# Designing a minibinder for an archaeal homing endonuclease

The target is an archaeal homing endonuclease LAGLIDADG domain-containing protein, possibly just one domain of it.

Target sequence: MGGRLNKSIKNRQIYVYSSSHLTPTERVKFFYALKGRNGKPGILDTTQSVFFAKSVLSVLPAQFEEIEQFLKEWNCKFYIKKIKSSNKPTHALIRYSTTHMNSTERVKFVYAVHGRGSSEGFLRDKEILAKTALFVSIKKLAEIKKFFGSWNCELLIEEVEASE

Starting binder: MLPMLDLIEAMEGLIAEALQSKSPEWRKAAKENQVVMNKVKALLKKYGTTEHPETKAMIEIFHVGNDRVLKLADQQ

Folding the sequences together gives this model.
Amino acid sequence: MGGRLNKSIKNRQIYVYSSSHLTPTERVKFFYALKGRNGKPGILDTTQSVFFAKSVLSVLPAQFEEIEQFLKEWNCKFYIKKIKSSNKPTHALIRYSTTHMNSTERVKFVYAVHGRGSSEGFLRDKEILAKTALFVSIKKLAEIKKFFGSWNCELLIEEVEASE
Amino acid sequence: MLPMLDLIEAMEGLIAEALQSKSPEWRKAAKENQVVMNKVKALLKKYGTTEHPETKAMIEIFHVGNDRVLKLADQQ
Repeated sequence: MGGRLNKSIKNRQIYVYSSSHLTPTERVKFFYALKGRNGKPGILDTTQSVFFAKSVLSVLPAQFEEIEQFLKEWNCKFYIKKIKSSNKPTHALIRYSTTHMNSTERVKFVYAVHGRGSSEGFLRDKEILAKTALFVSIKKLAEIKKFFGSWNCELLIEEVEASE
Repeated sequence: MLPMLDLIEAMEGLIAEALQSKSPEWRKAAKENQVVMNKVKALLKKYGTTEHPETKAMIEIFHVGNDRVLKLADQQ
């Protein structure tokens, strides 16, 4: 029973939170509480949760309550995407980086991604989890790779099935 | 809101670079655009949305300023 069943199903929740309400000092304290410092573990270490991207955590079911309590203690607003591992994925969870871009490129990139005024960008609001994290239909993945490739962005991609 | 906050962060970087430039024109455009950007930030804080008419008007001015700063950046 053990190995086959456990490897076939791995439910997770993706937590997308905001820390914009925190003062600069509070953000530093929050960061240390989240990720640890000087050999002292943070909540992600003690729950074995994954820091997928800034403001985006991947959490296993045993740890949902502890992570939610942590975010509530820091007065973070958050929302959740329910996902699971699947051989029939419906979505992709994607992280990218713009650290290779100069200042001009970053502005042009932001306009290309989000658009401005009546000009639509490449991504829809519902596809954006956070600044460098996306949650997109698997059907758009080829377009995503082409677009981000044209901006020299390497992608971290995880194909998942979205749960109800 | 996230798209505008992302744009503001990117423009903060470009404006900071432009303010250190030897080009008087680029510095002037950056200084003027920084004033507009700060007004957009204040309006976002006040109303909590990009959809308020006053905020939308200032955002359009911000885009015009961004284009000028970008054009001068491309000339460097």

All structures, and every verdict on whether a mutation helps binding, are computed rather than measured.

## Round 1

The binder's Ala16, in helix 1, has no steady contact with the target. If Ala16Lys were the only difference from the reference (the best design so far), would binding remain the same?

Yes, it is predicted to stay about the same. Lysine also finds no lasting partner, so this position probably lies outside the interface. The starting design remains the reference.

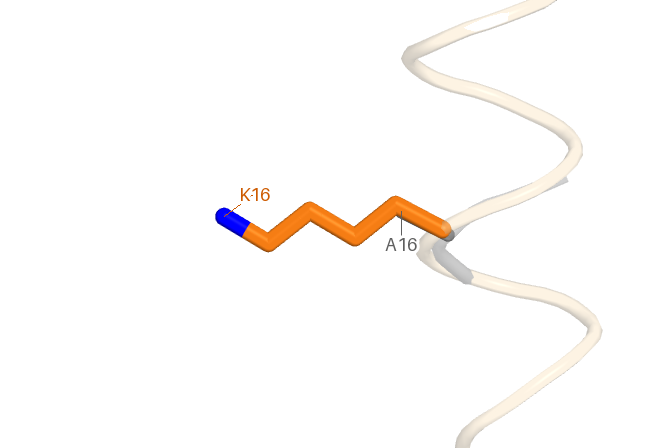
Ala16Lys, with the old side chain gray and the new one orange; target residues, blue in close-ups, are too distant to appear here. Here and below, any dashes link polar atoms that lie close in one sampled model; the text follows the consensus of the predictions, so the two can differ.

## Round 2

The binder's Pro3 (helix 1) rests against target His114, and its Asp67 (helix 3) forms a salt bridge with target Arg116. Does Pro3Lys + Asp67Trp do anything to binding at all?

Yes, it strengthens predicted binding, and both mutations enter the reference. Lys3 keeps the His114 contact, hydrogen-bonds to that residue's backbone and pairs with target Asp125. Trp67 only grazes Arg116. This round alone cannot apportion the credit.

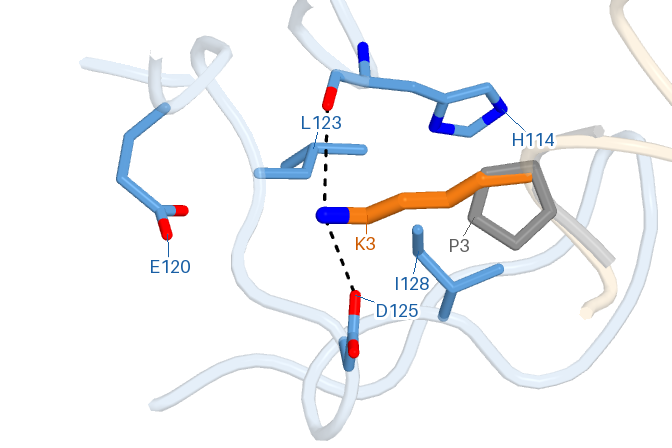
Pro3Lys near target His114, Asp125 and Ile128.

## Round 3

The binder's Lys3 now engages target His114 and Asp125. Would the reversal Lys3Pro disrupt binding?

No, modelled binding looks largely undisturbed, and the reference keeps lysine. Proline retains the His114 packing but loses the hydrogen bond and salt bridge. Trp67 therefore probably supplied the previous gain, though its faint contact does not explain how.

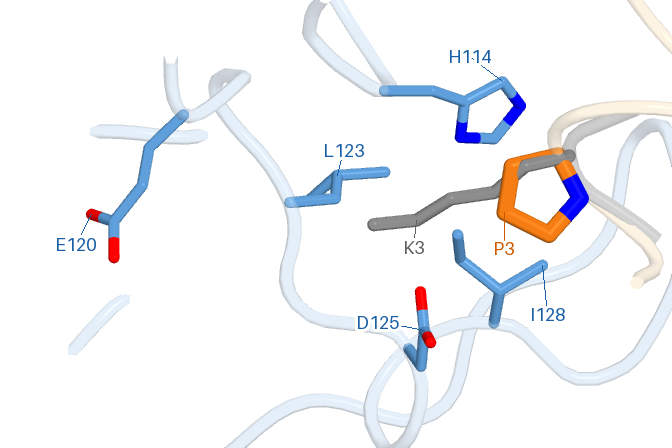
Lys3Pro near target His114, Asp125 and Ile128.

## Round 4

In binder helix 3, Asn66 packs against and hydrogen-bonds to target Tyr111, while Leu70 lies against target Val107, Lys108 and Tyr111. Does Asn66Met + Leu70Ile compromise binding?

Yes, predicted binding is severely compromised, and the pair is dropped. No reliable bound arrangement emerges. Methionine lacks asparagine's hydrogen-bonding amide, and isoleucine branches closer to the backbone than leucine, so either could spoil the fit around Tyr111.

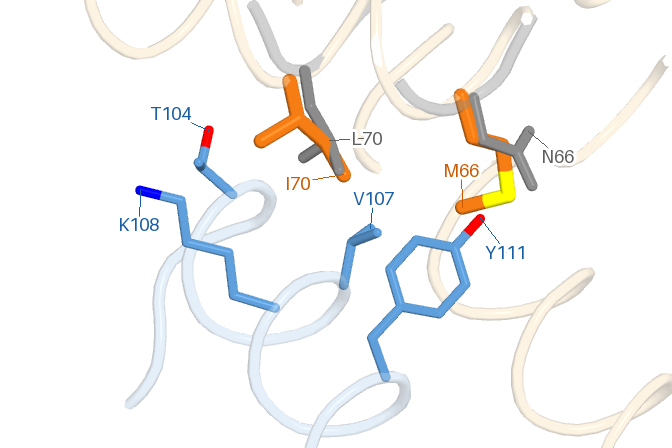
Asn66Met + Leu70Ile beside target Val107, Lys108 and Tyr111.

## Round 5

The binder's Glu9 (helix 1) forms a salt bridge with target Lys131, while its Trp26 (helix 2) has no stable target contact. Does Glu9Asp + Trp26Tyr tend to improve or spoil binding?

It tends to improve computed binding, and both mutations are carried forward. The shorter Asp9 preserves the salt bridge, and Tyr26 likewise makes no steady contact. The contacts reveal neither the cause nor which mutation matters.

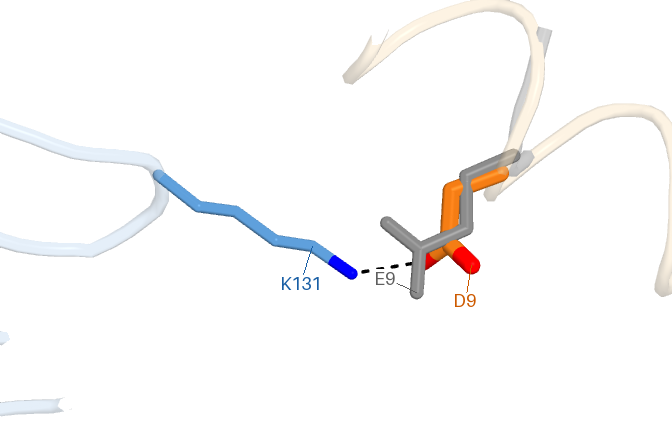
Glu9Asp beside target Lys131.

## Round 6

The binder's Ala10 (helix 1) nestles against target Arg106 and Val107, and its Asn66 bonds to target Tyr111. If Ala10Leu + Asn66Thr were the only difference from the reference, would binding remain the same?

No, it is predicted to fall sharply, so neither is kept. The binder cannot be placed with confidence. Leucine may crowd a space suited to alanine, or threonine may be too short to reach Tyr111.

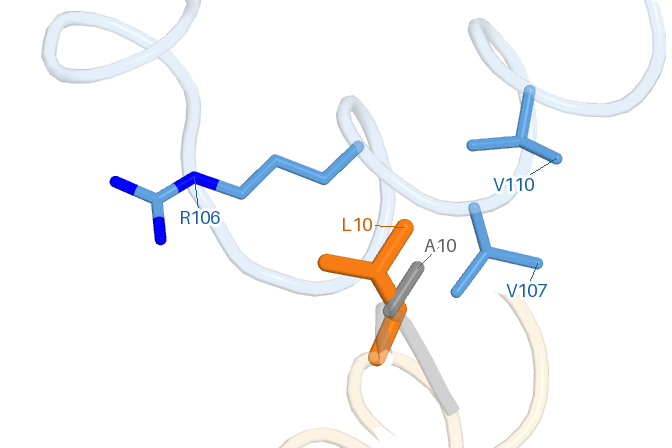
Ala10Leu near target Arg106, Val107 and Val110.

## Round 7

The binder's Lys3 lies against target His114 and pairs with target Asp125. Does Lys3Glu do anything to binding at all?

Yes, it greatly weakens predicted binding, and lysine stays. The model yields no trustworthy complex. Since uncharged proline is tolerated here, repulsion between glutamate and Asp125 is a likelier cause than the missing salt bridge.

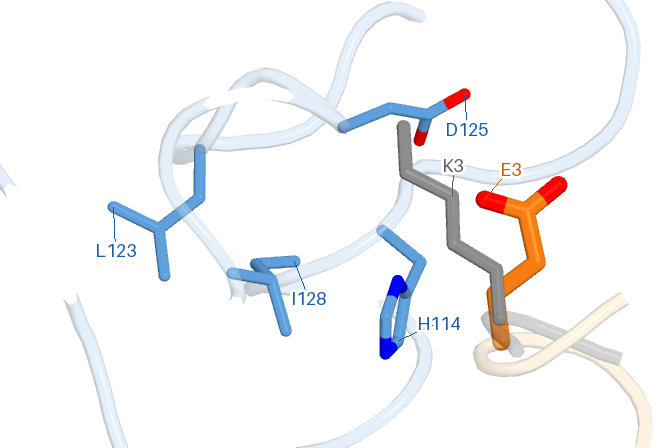
Lys3Glu near target His114 and Asp125.

## Round 8

The binder's Asp9 pairs with target Lys131. Its His63 (helix 3) hydrogen-bonds to target Tyr111 and packs against both that residue and target Arg116. Would Asp9Glu + His63Glu disrupt binding?

Yes, modelled binding is badly disrupted, and the reference stands. Glu9 keeps the salt bridge. Glu63 still bonds to Tyr111 but loses Arg116, while binder Lys3 loses its salt bridge to target Asp125. Earlier references accommodated Glu9, which casts suspicion on losing the histidine ring, without isolating it.

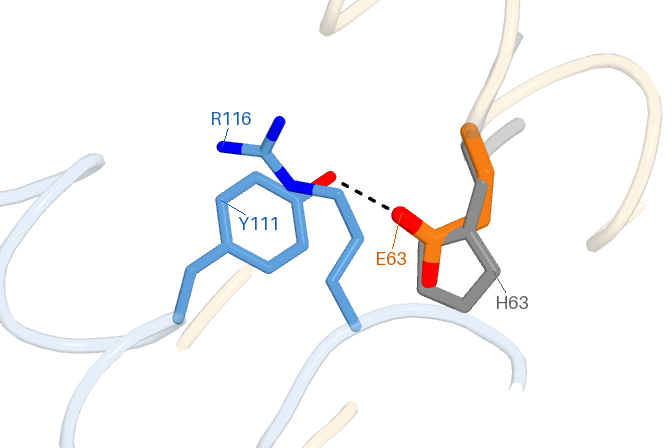
His63Glu beside target Tyr111 and Arg116.

## Round 9

In binder helix 1, Asp6 touches target Val110, His114 and Lys131, hydrogen-bonding to the histidine, while Met11 contacts target Val107. Does Asp6Glu + Met11Phe compromise binding?

Yes, computed binding suffers heavily, and both are discarded. Glu6 keeps the hydrogen bond but leaves Val110, and Phe11 scarcely reaches Val107. Poorer coverage of these nonpolar valines may be responsible, through either mutation.

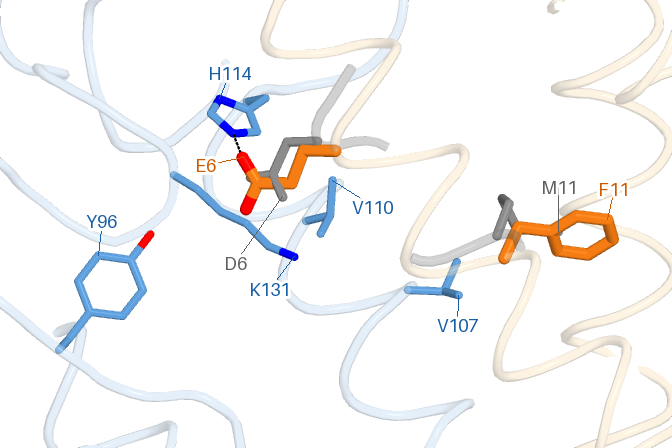
Asp6Glu + Met11Phe near target Val107, Val110, His114 and Lys131.

## Round 10

The binder's Asp6 still sits against target Val110, His114 and Lys131, with its hydrogen bond to His114. Does Asp6Ile alone tend to improve or spoil binding?

It improves predicted binding greatly and joins the reference. Ile6 packs against the same residues without the hydrogen bond, while binder Lys3 gains contact with target Ile128 and regains its bond to the His114 backbone. The site probably prefers a hydrophobic group: burying a carboxylate beside valine costs hydration that a hydrogen bond may not repay.

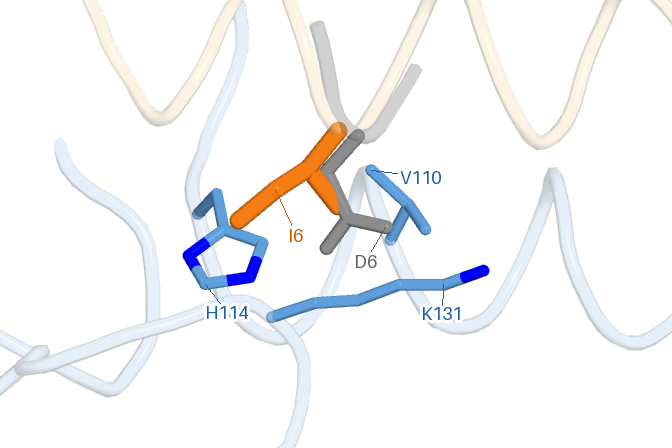
Asp6Ile against target Val110, His114 and Lys131.

## Round 11

The binder's Asp74, late in helix 3, forms a salt bridge with target Lys108. If Asp74Tyr were the only difference from the reference, would binding remain the same?

No, it is expected to decrease, so aspartate stays. Tyr74 makes no lasting contact, and binder Leu70 and Leu14 lose touch with target Lys108 and Thr104, respectively. The charge pair may secure this end of the interface.

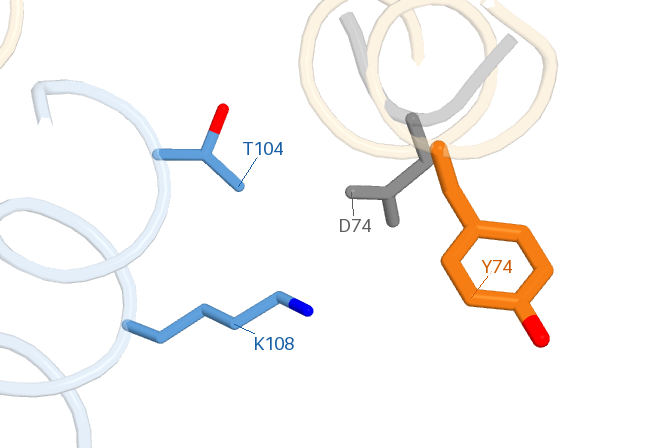
Asp74Tyr near target Thr104 and Lys108.

## Round 12

The binder's His63 lies against target Tyr111 and Arg116, hydrogen-bonding to the tyrosine. Does His63Lys do anything to binding at all?

Yes, it weakens modelled binding and is rejected. Lys63 merely brushes target Gly117. The bond from binder Asn66 to Tyr111 also disappears, as does the salt bridge from binder Glu60 to Arg116. As with glutamate here, a flexible charged chain seems a poor substitute for the ring.

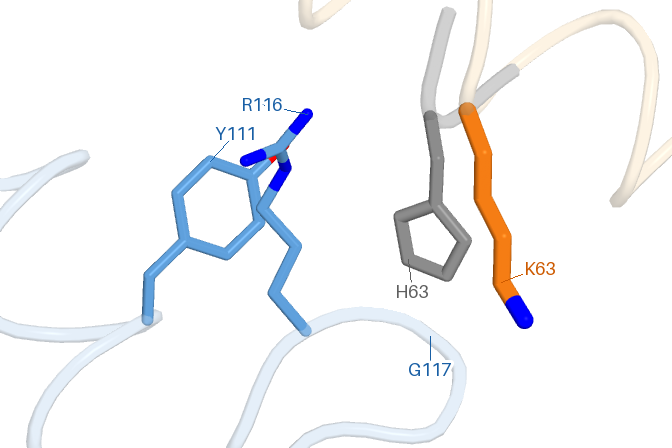
His63Lys near target Tyr111, Arg116 and Gly117.

## Round 13

With Ile6 in place, the binder's Lys3 touches target His114, Asp125 and Ile128. Would Lys3Pro disrupt binding now?

No, predicted binding again looks about the same, and the reference is unchanged. Proline keeps only the His114 packing. Lysine's extra interactions appear to add little, perhaps because water competes for them.

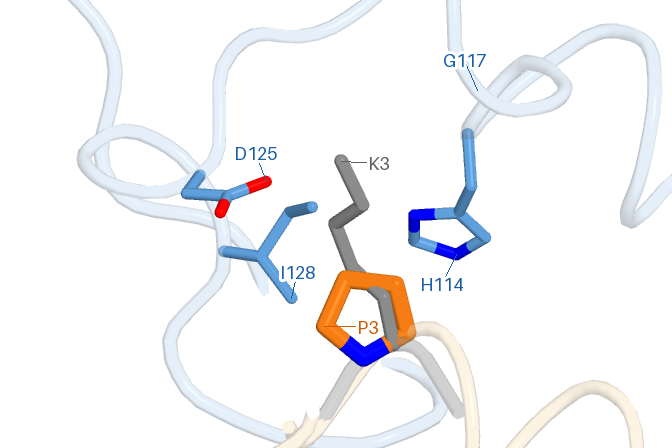
Lys3Pro near target His114, Gly117, Asp125 and Ile128.

## Round 14

The binder's Leu7 (helix 1) packs against target Val110 and Tyr111. Does Leu7Phe compromise binding?

Yes, computed binding drops, so leucine is retained. Phe7 keeps these partners and adds target His114, but binder Lys3 and Leu70 lose contact with target Ile128 and Lys108, respectively. The larger ring may nudge its neighbors out of place.

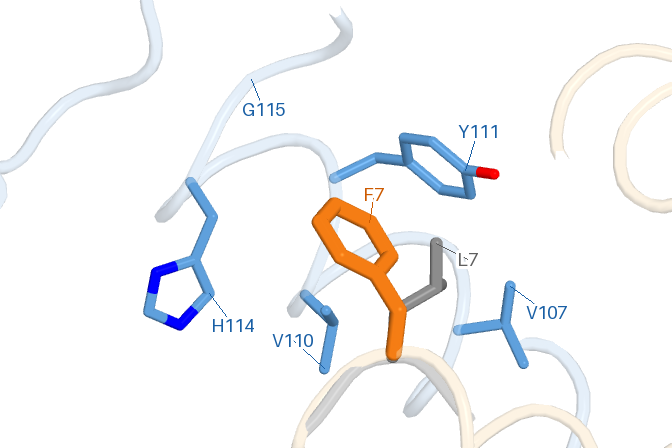
Leu7Phe beside target Val110, Tyr111 and His114.

## Round 15

The binder's Glu60 (helix 3) forms a salt bridge with target Arg116. Does Glu60Lys tend to improve or spoil binding?

It seems to do neither in the prediction, and glutamate stays. Lys60 has no steady target contact. That even a charge reversal is tolerated suggests a peripheral, dispensable salt bridge.

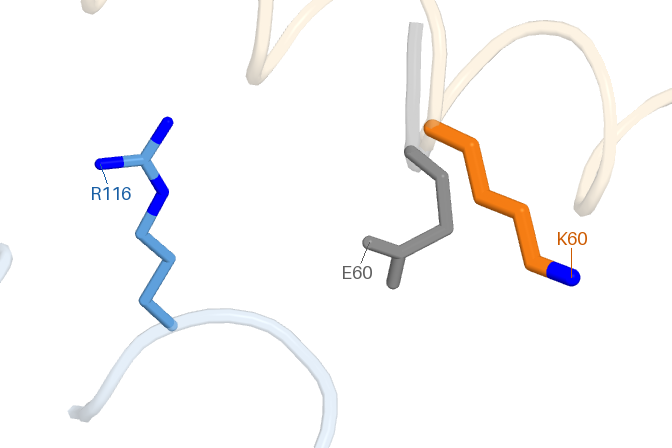
Glu60Lys near target Arg116.

## Round 16

The binder's Leu70 fits against target Val107, Lys108 and Tyr111. If Leu70Phe were the only difference from the reference, would binding remain the same?

No, it is predicted to decrease, and the mutation is dropped. Phe70 touches the same residues, so the contacts do not explain the loss. Leucine's shape may simply fit better.

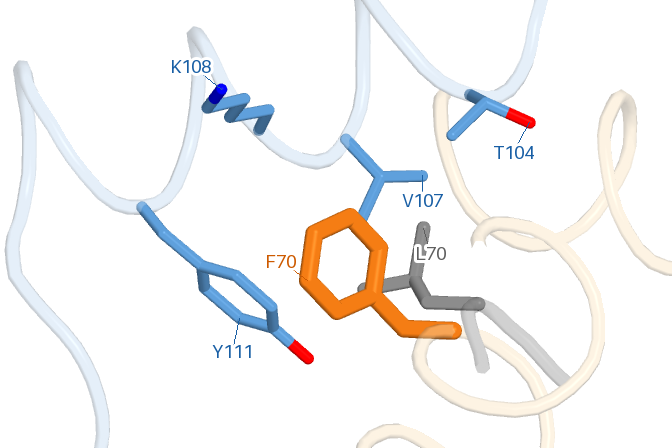
Leu70Phe against target Val107, Lys108 and Tyr111.

## Round 17

The binder's Asp9 pairs with target Lys131, and its Asn66 packs against and bonds to target Tyr111. Does Asp9Asn + Asn66Glu do anything to binding at all?

Yes, it sharply weakens predicted binding, and neither is kept. Asn9 reduces the salt bridge to a hydrogen bond. Glu66 still bonds to Tyr111 but no longer packs against it, and pairs with target Arg116, which binder Glu60 releases. Either the lost charge or the lost packing could be responsible.

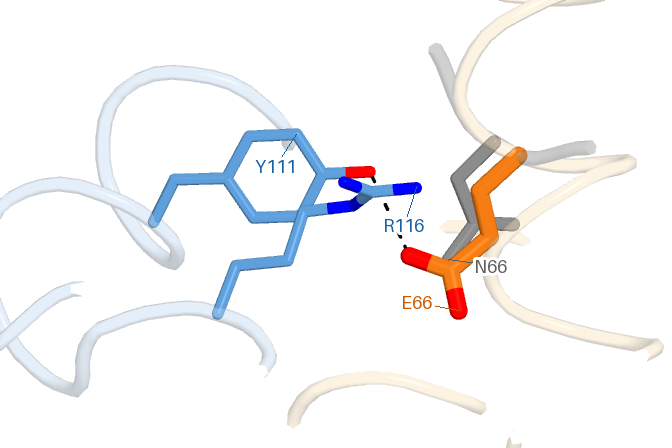
Asn66Glu beside target Tyr111 and Arg116.

## What the predictions favor

The best design carries Pro3Lys + Asp6Ile + Glu9Asp + Trp26Tyr + Asp67Trp. It has a confidently modelled interface and is predicted to bind far better than the start.

Final binder: MLKMLILIDAMEGLIAEALQSKSPEYRKAAKENQVVMNKVKALLKKYGTTEHPETKAMIEIFHVGNWRVLKLADQQ

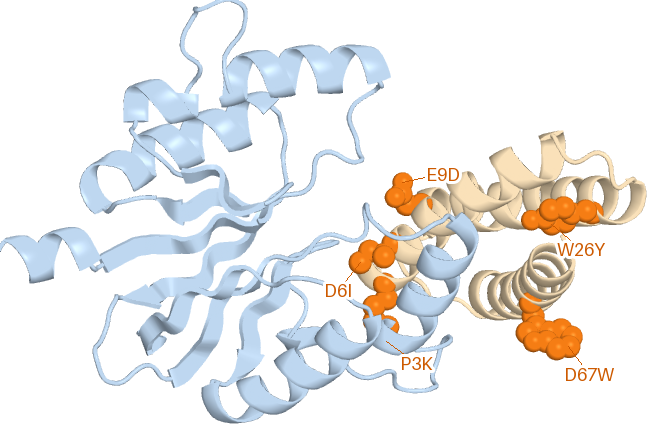
The final complex, with the target pale blue, the binder pale orange and the side chains that differ from the start as orange spheres.

The predictions favor nonpolar side chains from binder helices 1 and 3 covering target Val107, Val110, Tyr111 and His114. Isoleucine at binder position 6 gives the clearest gain. Leucine suits 7 and 70, where phenylalanine fares worse. Ala10, Met11 and Leu14 complete the binder's cover of Val107.

Target Tyr111 appears to want both packing and hydrogen bonds, supplied by binder His63 and Asn66. Every variant replacing either fares worse, although Asn66 is never changed alone.

Around this core, the predictions favor binder Asp74 opposite target Lys108 and, less certainly, an acid at 9 opposite target Lys131. Binder Trp67 seems helpful for unclear reasons, while positions 16 and 60 tolerate lysine. Binder position 3 accepts lysine or proline, but a negative charge there, close to target Asp125, is best avoided.